# Substitutions in a nanobody against a lasso peptide biosynthesis B2 protein

The nanobody covers a two-part surface on the lasso peptide biosynthesis B2 protein of Paenibacillus. One part is a helix presenting hydrophobic side chains and lysines, and the other is a loop mixing acidic, aromatic and polar residues. All structures and binding changes described here are computed predictions, not measurements.

Target sequence, possibly a single domain: MTLEMPPEIFVMQKGTPMLQLIYALFLLREKKMNEVIEYSLKHKRLNPNLKKFINVTKKMLSVSNNSLINRHLELGCLKRSQILFYLACRYGVCVTLKVGFWHYYDSHNRKVLSGHAWVELDGEPYFESQSIKKYKVSFEAKN

Starting nanobody: QVQLQESGGGLVQPGGSLRLSCAASGTDFEFSILGWYRQAPGKERELVASITPNNLTRYAESVEGRFTISRDNVKNTLYLQMNSLKPEDTAMYYCRDKVYQSWGQGTQVTVSS

The predicted pose of the binder on its target:
Amino acid sequence: MTLEMPPEIFVMQKGTPMLQLIYALFLLREKKMNEVIEYSLKHKRLNPNLKKFINVTKKMLSVSNNSLINRHLELGCLKRSQILFYLACRYGVCVTLKVGFWHYYDSHNRKVLSGHAWVELDGEPYFESQSIKKYKVSFEAKN
Amino acid sequence: QVQLQESGGGLVQPGGSLRLSCAASGTDFEFSILGWYRQAPGKERELVASITPNNLTRYAESVEGRFTISRDNVKNTLYLQMNSLKPEDTAMYYCRDKVYQSWGQGTQVTVSS
């Protein structure tokens, strides 16, 4: 057995932002939220690299805005928040993952419950295009 | 290396206005979460206003309706328009890049009769 870096560490240190995003998507594809959190926290990096976190995050935004690519990847709020939390742990960036809900009444006066997942960086929602004030937080995890 | 330089502070009478600027370099400005903080003598530094990359803003209750945060991604400059200033607004005002966790050196605002 060699003393080489594990493949995950090698990709996160040496890979391009696109490769790092794809690897994270693959790694997390079948994990439930609790499993993502536990896995991400166990492998927290010791040497922060904010620039790498930002670069992969920029790539994720670019992919999300491409309708053709997004059709195949289906980067909803849950997967996005999981990937951001994982990447923040690997690159030593402090974040809080939150899951919340709110309700409204539809045109037939039926109560509809809507859920959302997001990541906060320094107390501010990140990657959110609209206010998250309406959501009542039901779960959070800090790295 | 991130550098943040505030300007625009000064002495103003109650009811007056000031516009603070924060010139940024070495940051991914368009992708950053940016904020203004203030610290009065003997008090803890507190958030005044923040703005996300998607232009979501947040204000301290004490300044809402009087202060407006904005940014110019072409000039990499963060602004704080302060109207209807009160003596309670007297403080050192700091620019912060909340992604890089970096602070400027501050600019003094003094509101006095």
């Amino acid at each position: 057995m060699t003393l080489e870096m594990p493949p995950e560490i090698f990709v996160m240190q040496k890979g391009t932002p696109m490769l790092q995003l794809i690897y994270a998507l693959f790694l997390l594809r079948e994990k439930k939220m609790n499993e993502v959190i536990e896995y991400s926290l166990k492998h927290k990096r010791l040497n922060p690299n904010l620039k790498k976190f930002i670069n992969v995050t920029k790539k994720m935004l670019s992919v999300s805005n491409n309708s053709l690519i997004n059709r195949h990847l289906e980067l909803g709020c849950l997967k996005r928040s999981q990937i951001l939390f994982y990447l923040a742990c690997r690159y030593g960036v402090c974040v809080t993952l939150k899951v919340g809900f709110w309700h409204y009444y539809d045109s037939h006066n039926r109560k509809v419950l809507s859920g959302h997942a997001w990541v906060e960086l320094d107390g501010e929602p990140y990657f959110e295009s609209q206010s998250i004030k309406k959501y009542k937080v039901s779960f959070e995890a800090k790295n | 290396q991130v550098q943040l330089q505030e300007s625009g502070g000064g002495l103003v009478q109650p009811g007056g206005s000031l516009r603070l600027s924060c010139a940024a370099s070495g940051t991914d400005f368009e992708f950053s979460i940016l904020g203004w903080y203030r610290q009065a003598p003997g008090k803890e530094r507190e958030l005044v206003a923040s703005i996300t990359p998607n232009n979501l803003t947040r204000y301290a209750e004490s300044v809402e309706g009087r202060f407006t945060i904005s940014r110019d991604n072409v000039k990499n400059t963060l602004y704080l328009q302060m109207n209807s200033l009160k003596p309670e607004d007297t403080a050192m005002y700091y620019c912060r890049d909340k992604v890089y966790q970096s602070w400027g050196q501050g600019t003094q605002v003094t509101v006095s009769s």

Numbering runs sequentially along each chain rather than by an antibody scheme. On the target, the helix contributes L50, K51, I54, K58 and L61, and the loop runs from L121 to K133. The binder's CDR1 and CDR3 touch both parts, while CDR2 lies along the loop. Each candidate is made from the best design so far and compared with it.

## Candidate 1: F31K

Introduced into this binder, F31K is a large setback for predicted binding. In CDR1, F31 rests against the target's K58, L61 and F127, and its backbone hydrogen-bonds to Y126. With lysine, no reliable bound structure emerges. A positive charge is probably ill suited to a hydrophobic patch bordered by another lysine.

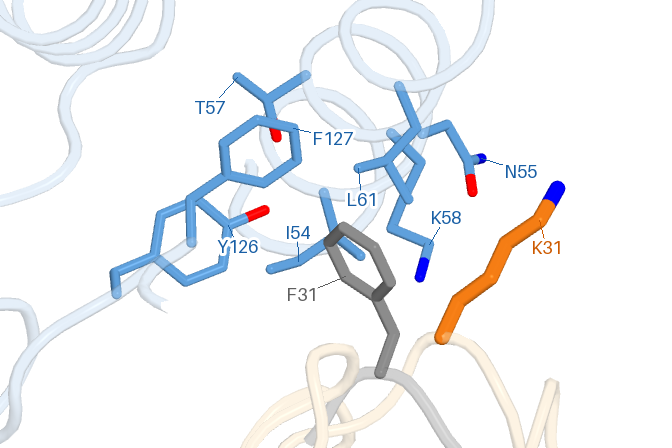
F31K near target K58, L61 and F127, with the old side chain gray, the new one orange and target residues blue. Only one of the repeated predictions is pictured each time, with dashes for its possible hydrogen bonds; the text goes by what most predictions agree on, which may be fewer bonds.

## Candidate 2: N54G

Carrying N54G, the binder is about unchanged in predicted binding. N54 in CDR2 leans on target E128, whereas glycine only grazes E128 and S129. The asparagine side chain seems to contribute little here, and the starting design is retained.

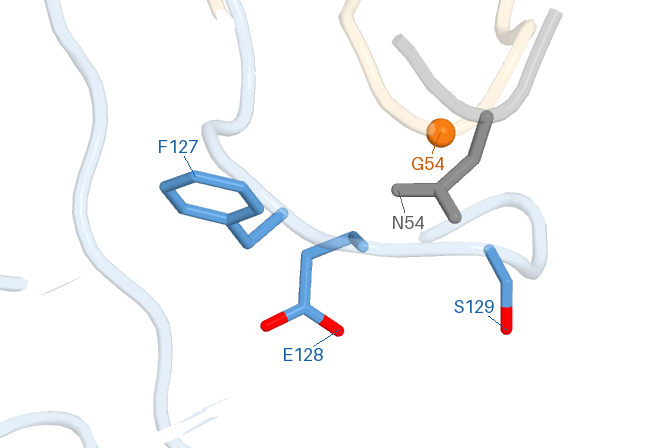
N54G beside target F127, E128 and S129.

## Candidate 3: F31D

The binder bearing F31D is predicted to engage the target less tightly than the starting design does. Aspartate keeps the backbone hydrogen bond, touches target I54 and forms a salt bridge with K58, but gives up L61 and F127. The binder's D28 meanwhile loses its own hold on K58. The new charge pair apparently just replaces an existing one, at the cost of the ring's packing.

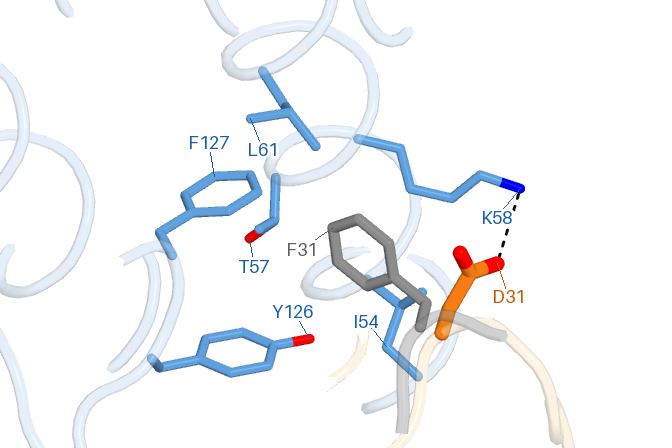
F31D among target I54, K58, L61 and F127.

## Candidate 4: V99T/Y100L

For predicted binding, V99T/Y100L is detrimental. In CDR3, V99 nestles among the target's L50, I54, L121 and Y126, and Y100 helps cover the first two. Threonine retains only target L50, and leucine makes no lasting contact. Poorer coverage of this hydrophobic cluster is a likely cause, though neither substitution can be blamed alone.

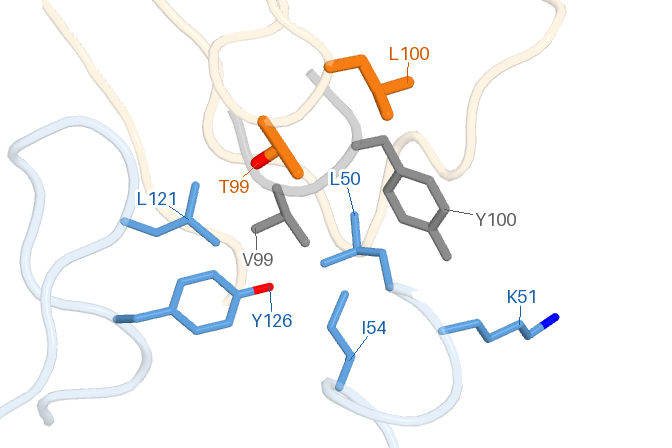
V99T/Y100L facing target L50, I54, L121 and Y126.

## Candidate 5: D28T/R58H

The probable effect of D28T/R58H on binding is an impairment. D28 in CDR1 forms salt bridges with target K51 and K58, while R58 in CDR2 pairs with target E124. Threonine and histidine merely brush the surface. Charge pairing is lost on both helix and loop, and the two costs cannot be separated.

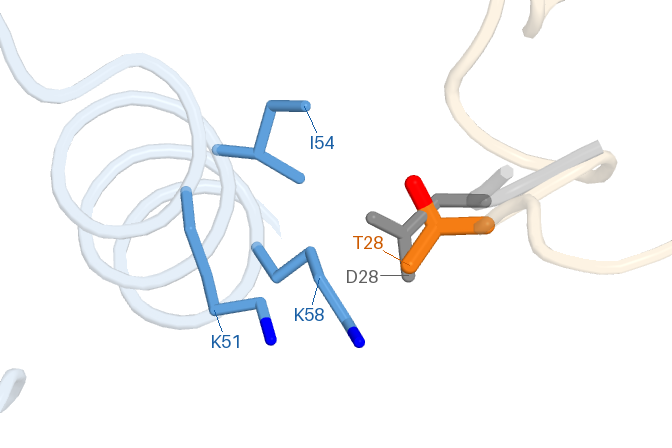
D28T near target K51, I54 and K58.

## Candidate 6: T52Y

T52Y is predicted to be a severe setback for binding. T52 in CDR2 only just reaches target P125, and with tyrosine the complex cannot be modelled with confidence. Light contact need not mean spare room: the ring may be too large to fit against the target loop.

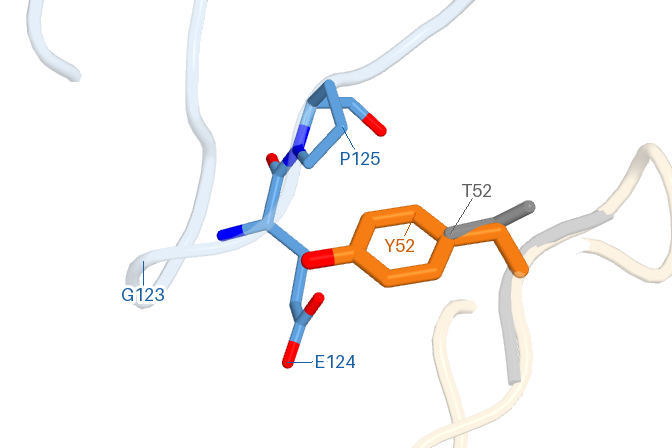
T52Y near target G123, E124 and P125, with the variant laid onto the earlier design's pose.

## Candidate 7: I33R

With I33R, the binder is greatly impaired in predicted binding. I33 in CDR1 sits against the target's L121, E124 and Y126, and the arginine variant has no dependable placement. Although E124 offers an opposite charge, this partly hydrophobic site probably accommodates a long, charged side chain poorly.

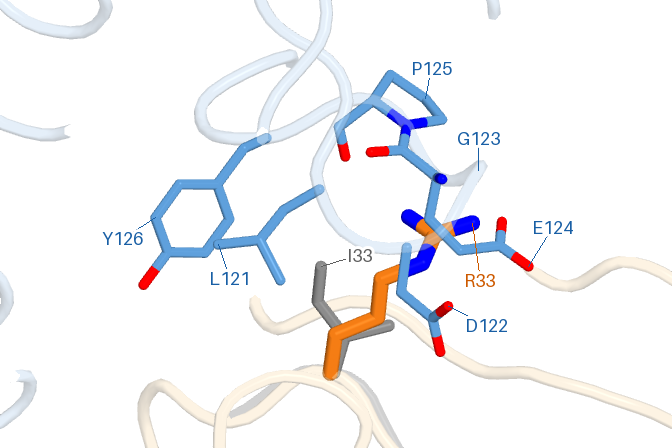
I33R near target L121, E124 and Y126, with the variant laid onto the earlier design's pose.

## Candidate 8: V99Y

The binder bearing V99Y is expected to engage the target far less tightly than the starting design does. Valine fits among target L50, I54, L121 and Y126, but tyrosine yields no trustworthy complex. The hollow between helix and loop is presumably too small for an aromatic ring.

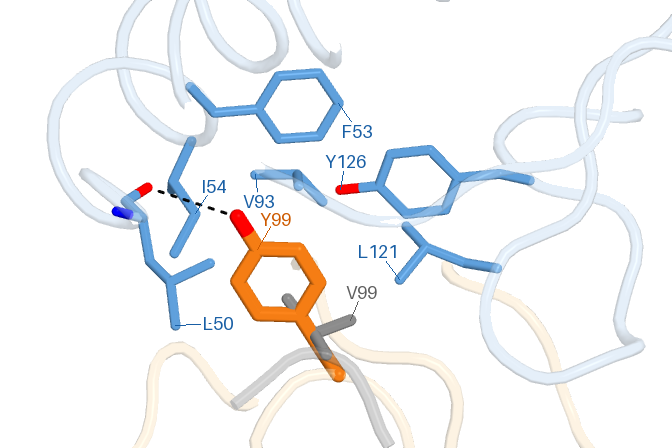
V99Y among target L50, I54, L121 and Y126.

## Candidate 9: R96K

For predicted binding, R96K is beneficial. Both arginine and lysine at this CDR3 position form a salt bridge with target D122. Elsewhere, the binder's N54 gains a hydrogen bond to the backbone of target E128. Lysine may let the binder settle a little differently, but the local contacts do not explain the gain. R96K is carried forward.

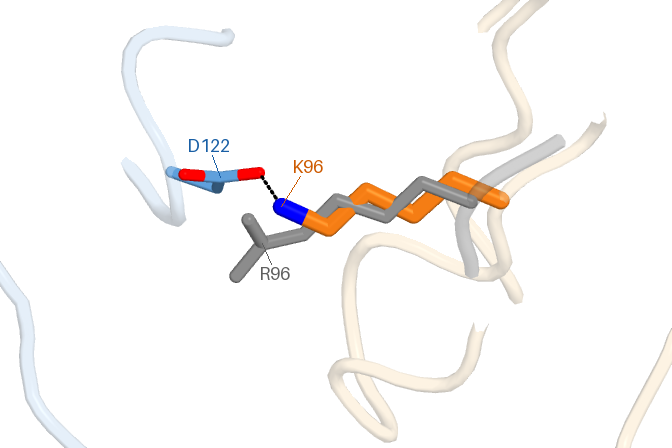
R96K beside target D122.

## Candidate 10: S50G/L56Y

S50G/L56Y brings a probable large impairment of binding. In CDR2, S50 hydrogen-bonds to target E124, which glycine scarcely reaches. L56 lies on target E128 and Q130, whereas tyrosine meets P125, Q130 and S131. Removing a side chain at one site and adding bulk at the other may unsettle the fit along the loop, but their shares are unknown.

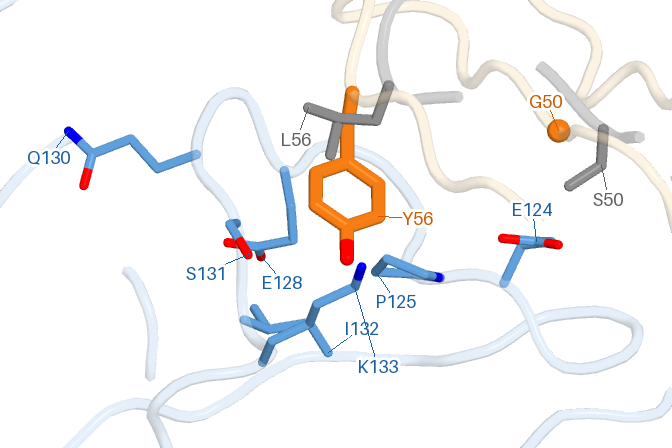
S50G/L56Y along target E124, P125, E128, Q130 and S131.

## Candidate 11: K98S

Introduced into the R96K design, K98S is a setback for predicted binding. K98 in CDR3 lies against target D122 and E124, forming a salt bridge with the latter. Serine hydrogen-bonds to D122 but no longer contacts E124. Packing on the helix also shifts, with the binder's V99 leaving target L50 and Y100 leaving I54. The lysine's length and charge probably help seat CDR3.

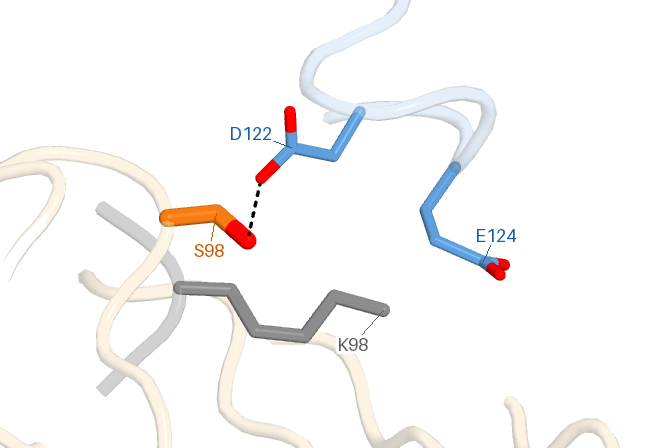
K98S beside target D122 and E124.

## Candidate 12: F31L/I33T

Carrying F31L/I33T, the binder is severely impaired in predicted binding. The original CDR1 pair spans the target from K58 and L61 on the helix to L121, Y126 and F127 on the loop. The smaller pair gives no convincing bound arrangement. Lost hydrophobic bulk is a plausible reason, though either substitution could be responsible.

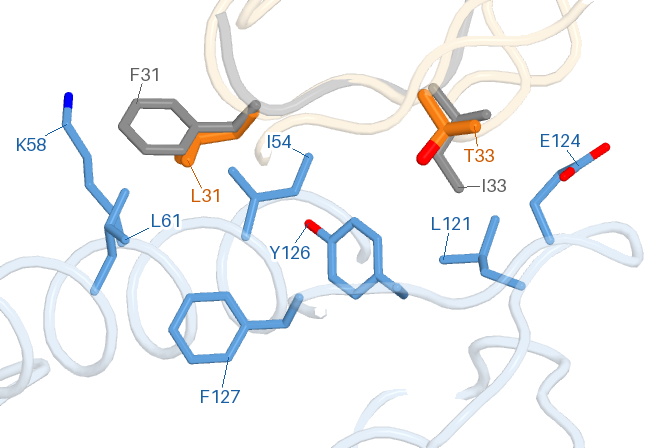
F31L/I33T near target K58, L61, L121, Y126 and F127.

## Candidate 13: L56N

The binder bearing L56N is predicted to hold the target less tightly than the best design so far does. Asparagine trades leucine's packing on target E128 and Q130 for a hydrogen bond to the E128 backbone. An exposed hydrogen bond competes with water and may not repay the lost nonpolar contact.

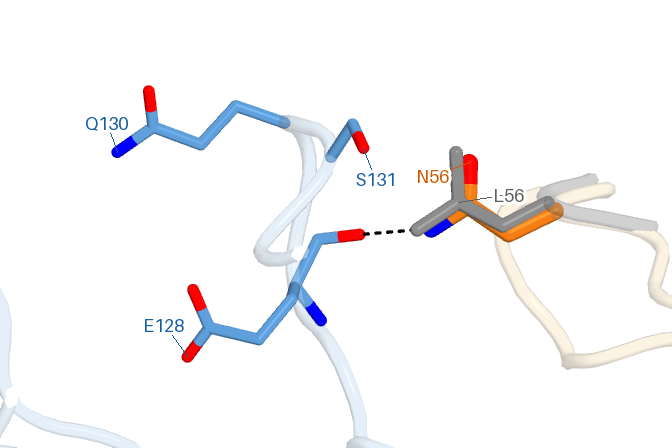
L56N beside target E128, Q130 and S131.

## Candidate 14: D28I/V99I

In the prediction, D28I/V99I is detrimental to binding. I28 still touches target I54 and K58 but cannot form aspartate's salt bridges. I99 keeps target I54, L121 and Y126 while losing L50, and the binder's F31 and P53 both lose target F127. The missing charge, the extra bulk or both may be responsible.

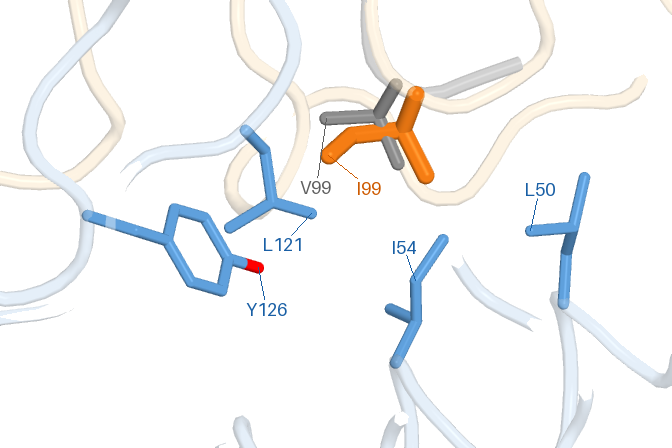
V99I among target L50, I54, L121 and Y126.

## Candidate 15: S50V

S50V is a probable improvement in binding. Valine replaces serine's hydrogen bond to target E124 with packing against the same residue, while the binder's K98 loses its contact and salt bridge there. The contacts alone do not account for the gain, although valine may fill the space beside the glutamate's carbon chain better. S50V joins R96K in the best design so far.

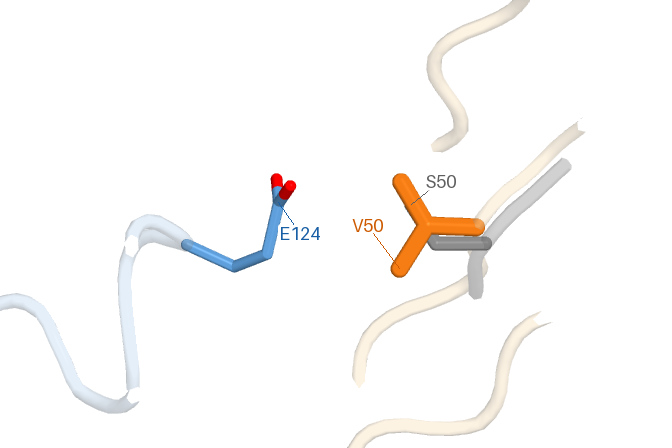
S50V beside target E124.

## Candidate 16: L56R

Introduced into the S50V/R96K design, L56R is a setback for predicted binding. Leucine here covers target E128, Q130 and S131. Arginine keeps the last two but loses E128, forming no salt bridge despite its opposite charge. As with asparagine, the result suggests that leucine's nonpolar shape suits this stretch better.

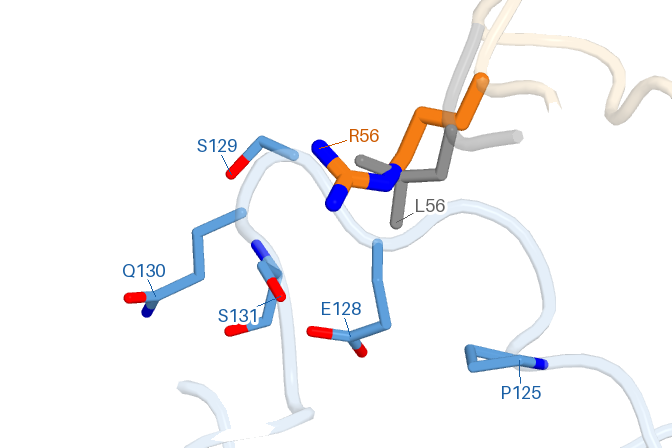
L56R along target E128, Q130 and S131.

## Candidate 17: P53Q/N54F

Carrying P53Q/N54F, the binder is improved in predicted binding. In CDR2, glutamine keeps proline's contact with target Y126, packs against F127 and hydrogen-bonds to the F127 backbone. Phenylalanine gives up asparagine's hydrogen bond to target E128 but still covers F127 through S129, and now reaches L61 on the helix. These additions seem to outweigh the loss of the binder's F31 hydrogen bond and of I33's contact with target L121. Neither substitution is tested alone, and both are carried forward.

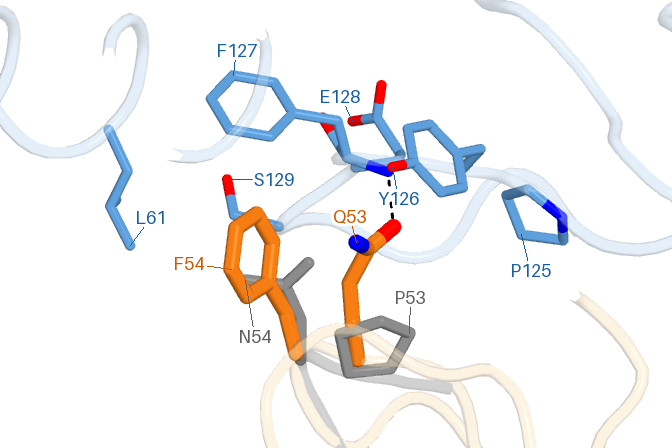
P53Q/N54F near target L61, Y126, F127, E128 and S129.

## Candidate 18: I33Y/Q53Y

The binder bearing I33Y/Q53Y is predicted to engage the target much less tightly than the best design so far does. Y33 touches target E124 and Y126, as isoleucine does. Y53 only skims target Y126 and F127, losing glutamine's hydrogen bond, and the binder's D28 slips off target I54. Crowding around Y126 is plausible, but it cannot be assigned to one ring.

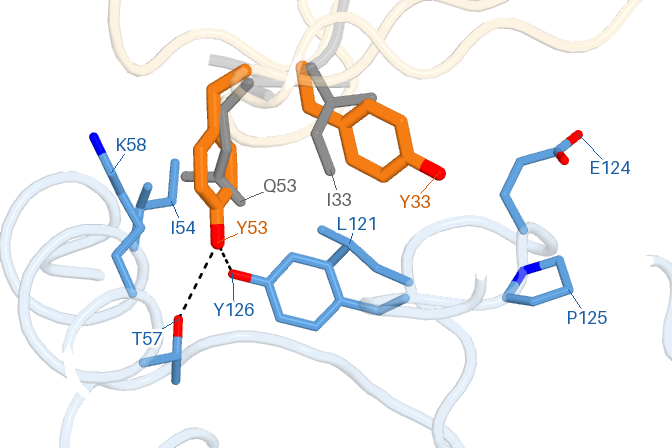
I33Y/Q53Y near target E124, P125 and Y126, with the old binder laid onto the new pose.

## The resulting design

The best design overall carries S50V/P53Q/N54F/R96K. Its interface is modelled with confidence, and its predicted binding is far better than that of the starting nanobody.

Its sequence is: QVQLQESGGGLVQPGGSLRLSCAASGTDFEFSILGWYRQAPGKERELVAVITQFNLTRYAESVEGRFTISRDNVKNTLYLQMNSLKPEDTAMYYCKDKVYQSWGQGTQVTVSS

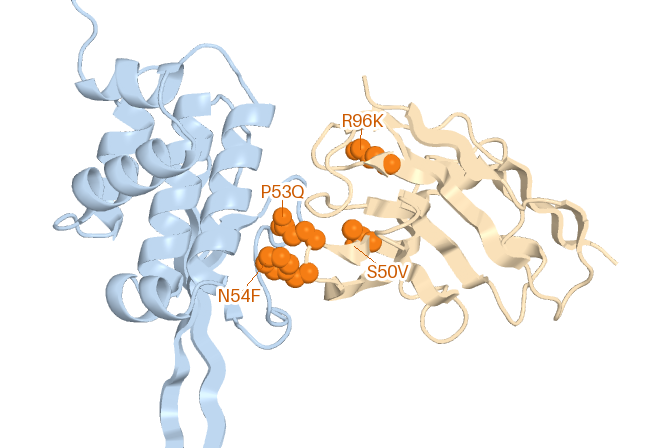
The whole final complex, with the target pale blue, the binder pale orange and the side chains that differ from the start as orange spheres.

## What the target wants from a binder

The predictions favor a closely fitted hydrophobic core joining the target's helix and loop. On the binder, this means phenylalanine at 31 against target L61, isoleucine at 33 against Y126, and valine at 99 with tyrosine at 100 over target L50 and I54.

Around that core they favor complementary charges. The binder's D28 faces target K51 and K58, while its R58, K96 and K98 face the acidic D122 and E124. At position 96, lysine is preferred to arginine.

Along the loop, the predictions favor valine at binder position 50, a small residue at 52 and leucine at 56. Glutamine at 53 and phenylalanine at 54 are supported as a pair, adding a hydrogen bond to the target backbone and a further contact with L61.

They argue against charges at binder positions 31 and 33, tyrosine at 52 or 99, asparagine or arginine at 56, and stripping the charged side chains from the rim. A nearby opposite charge or a new hydrogen bond is not, by itself, a reason to give up good packing.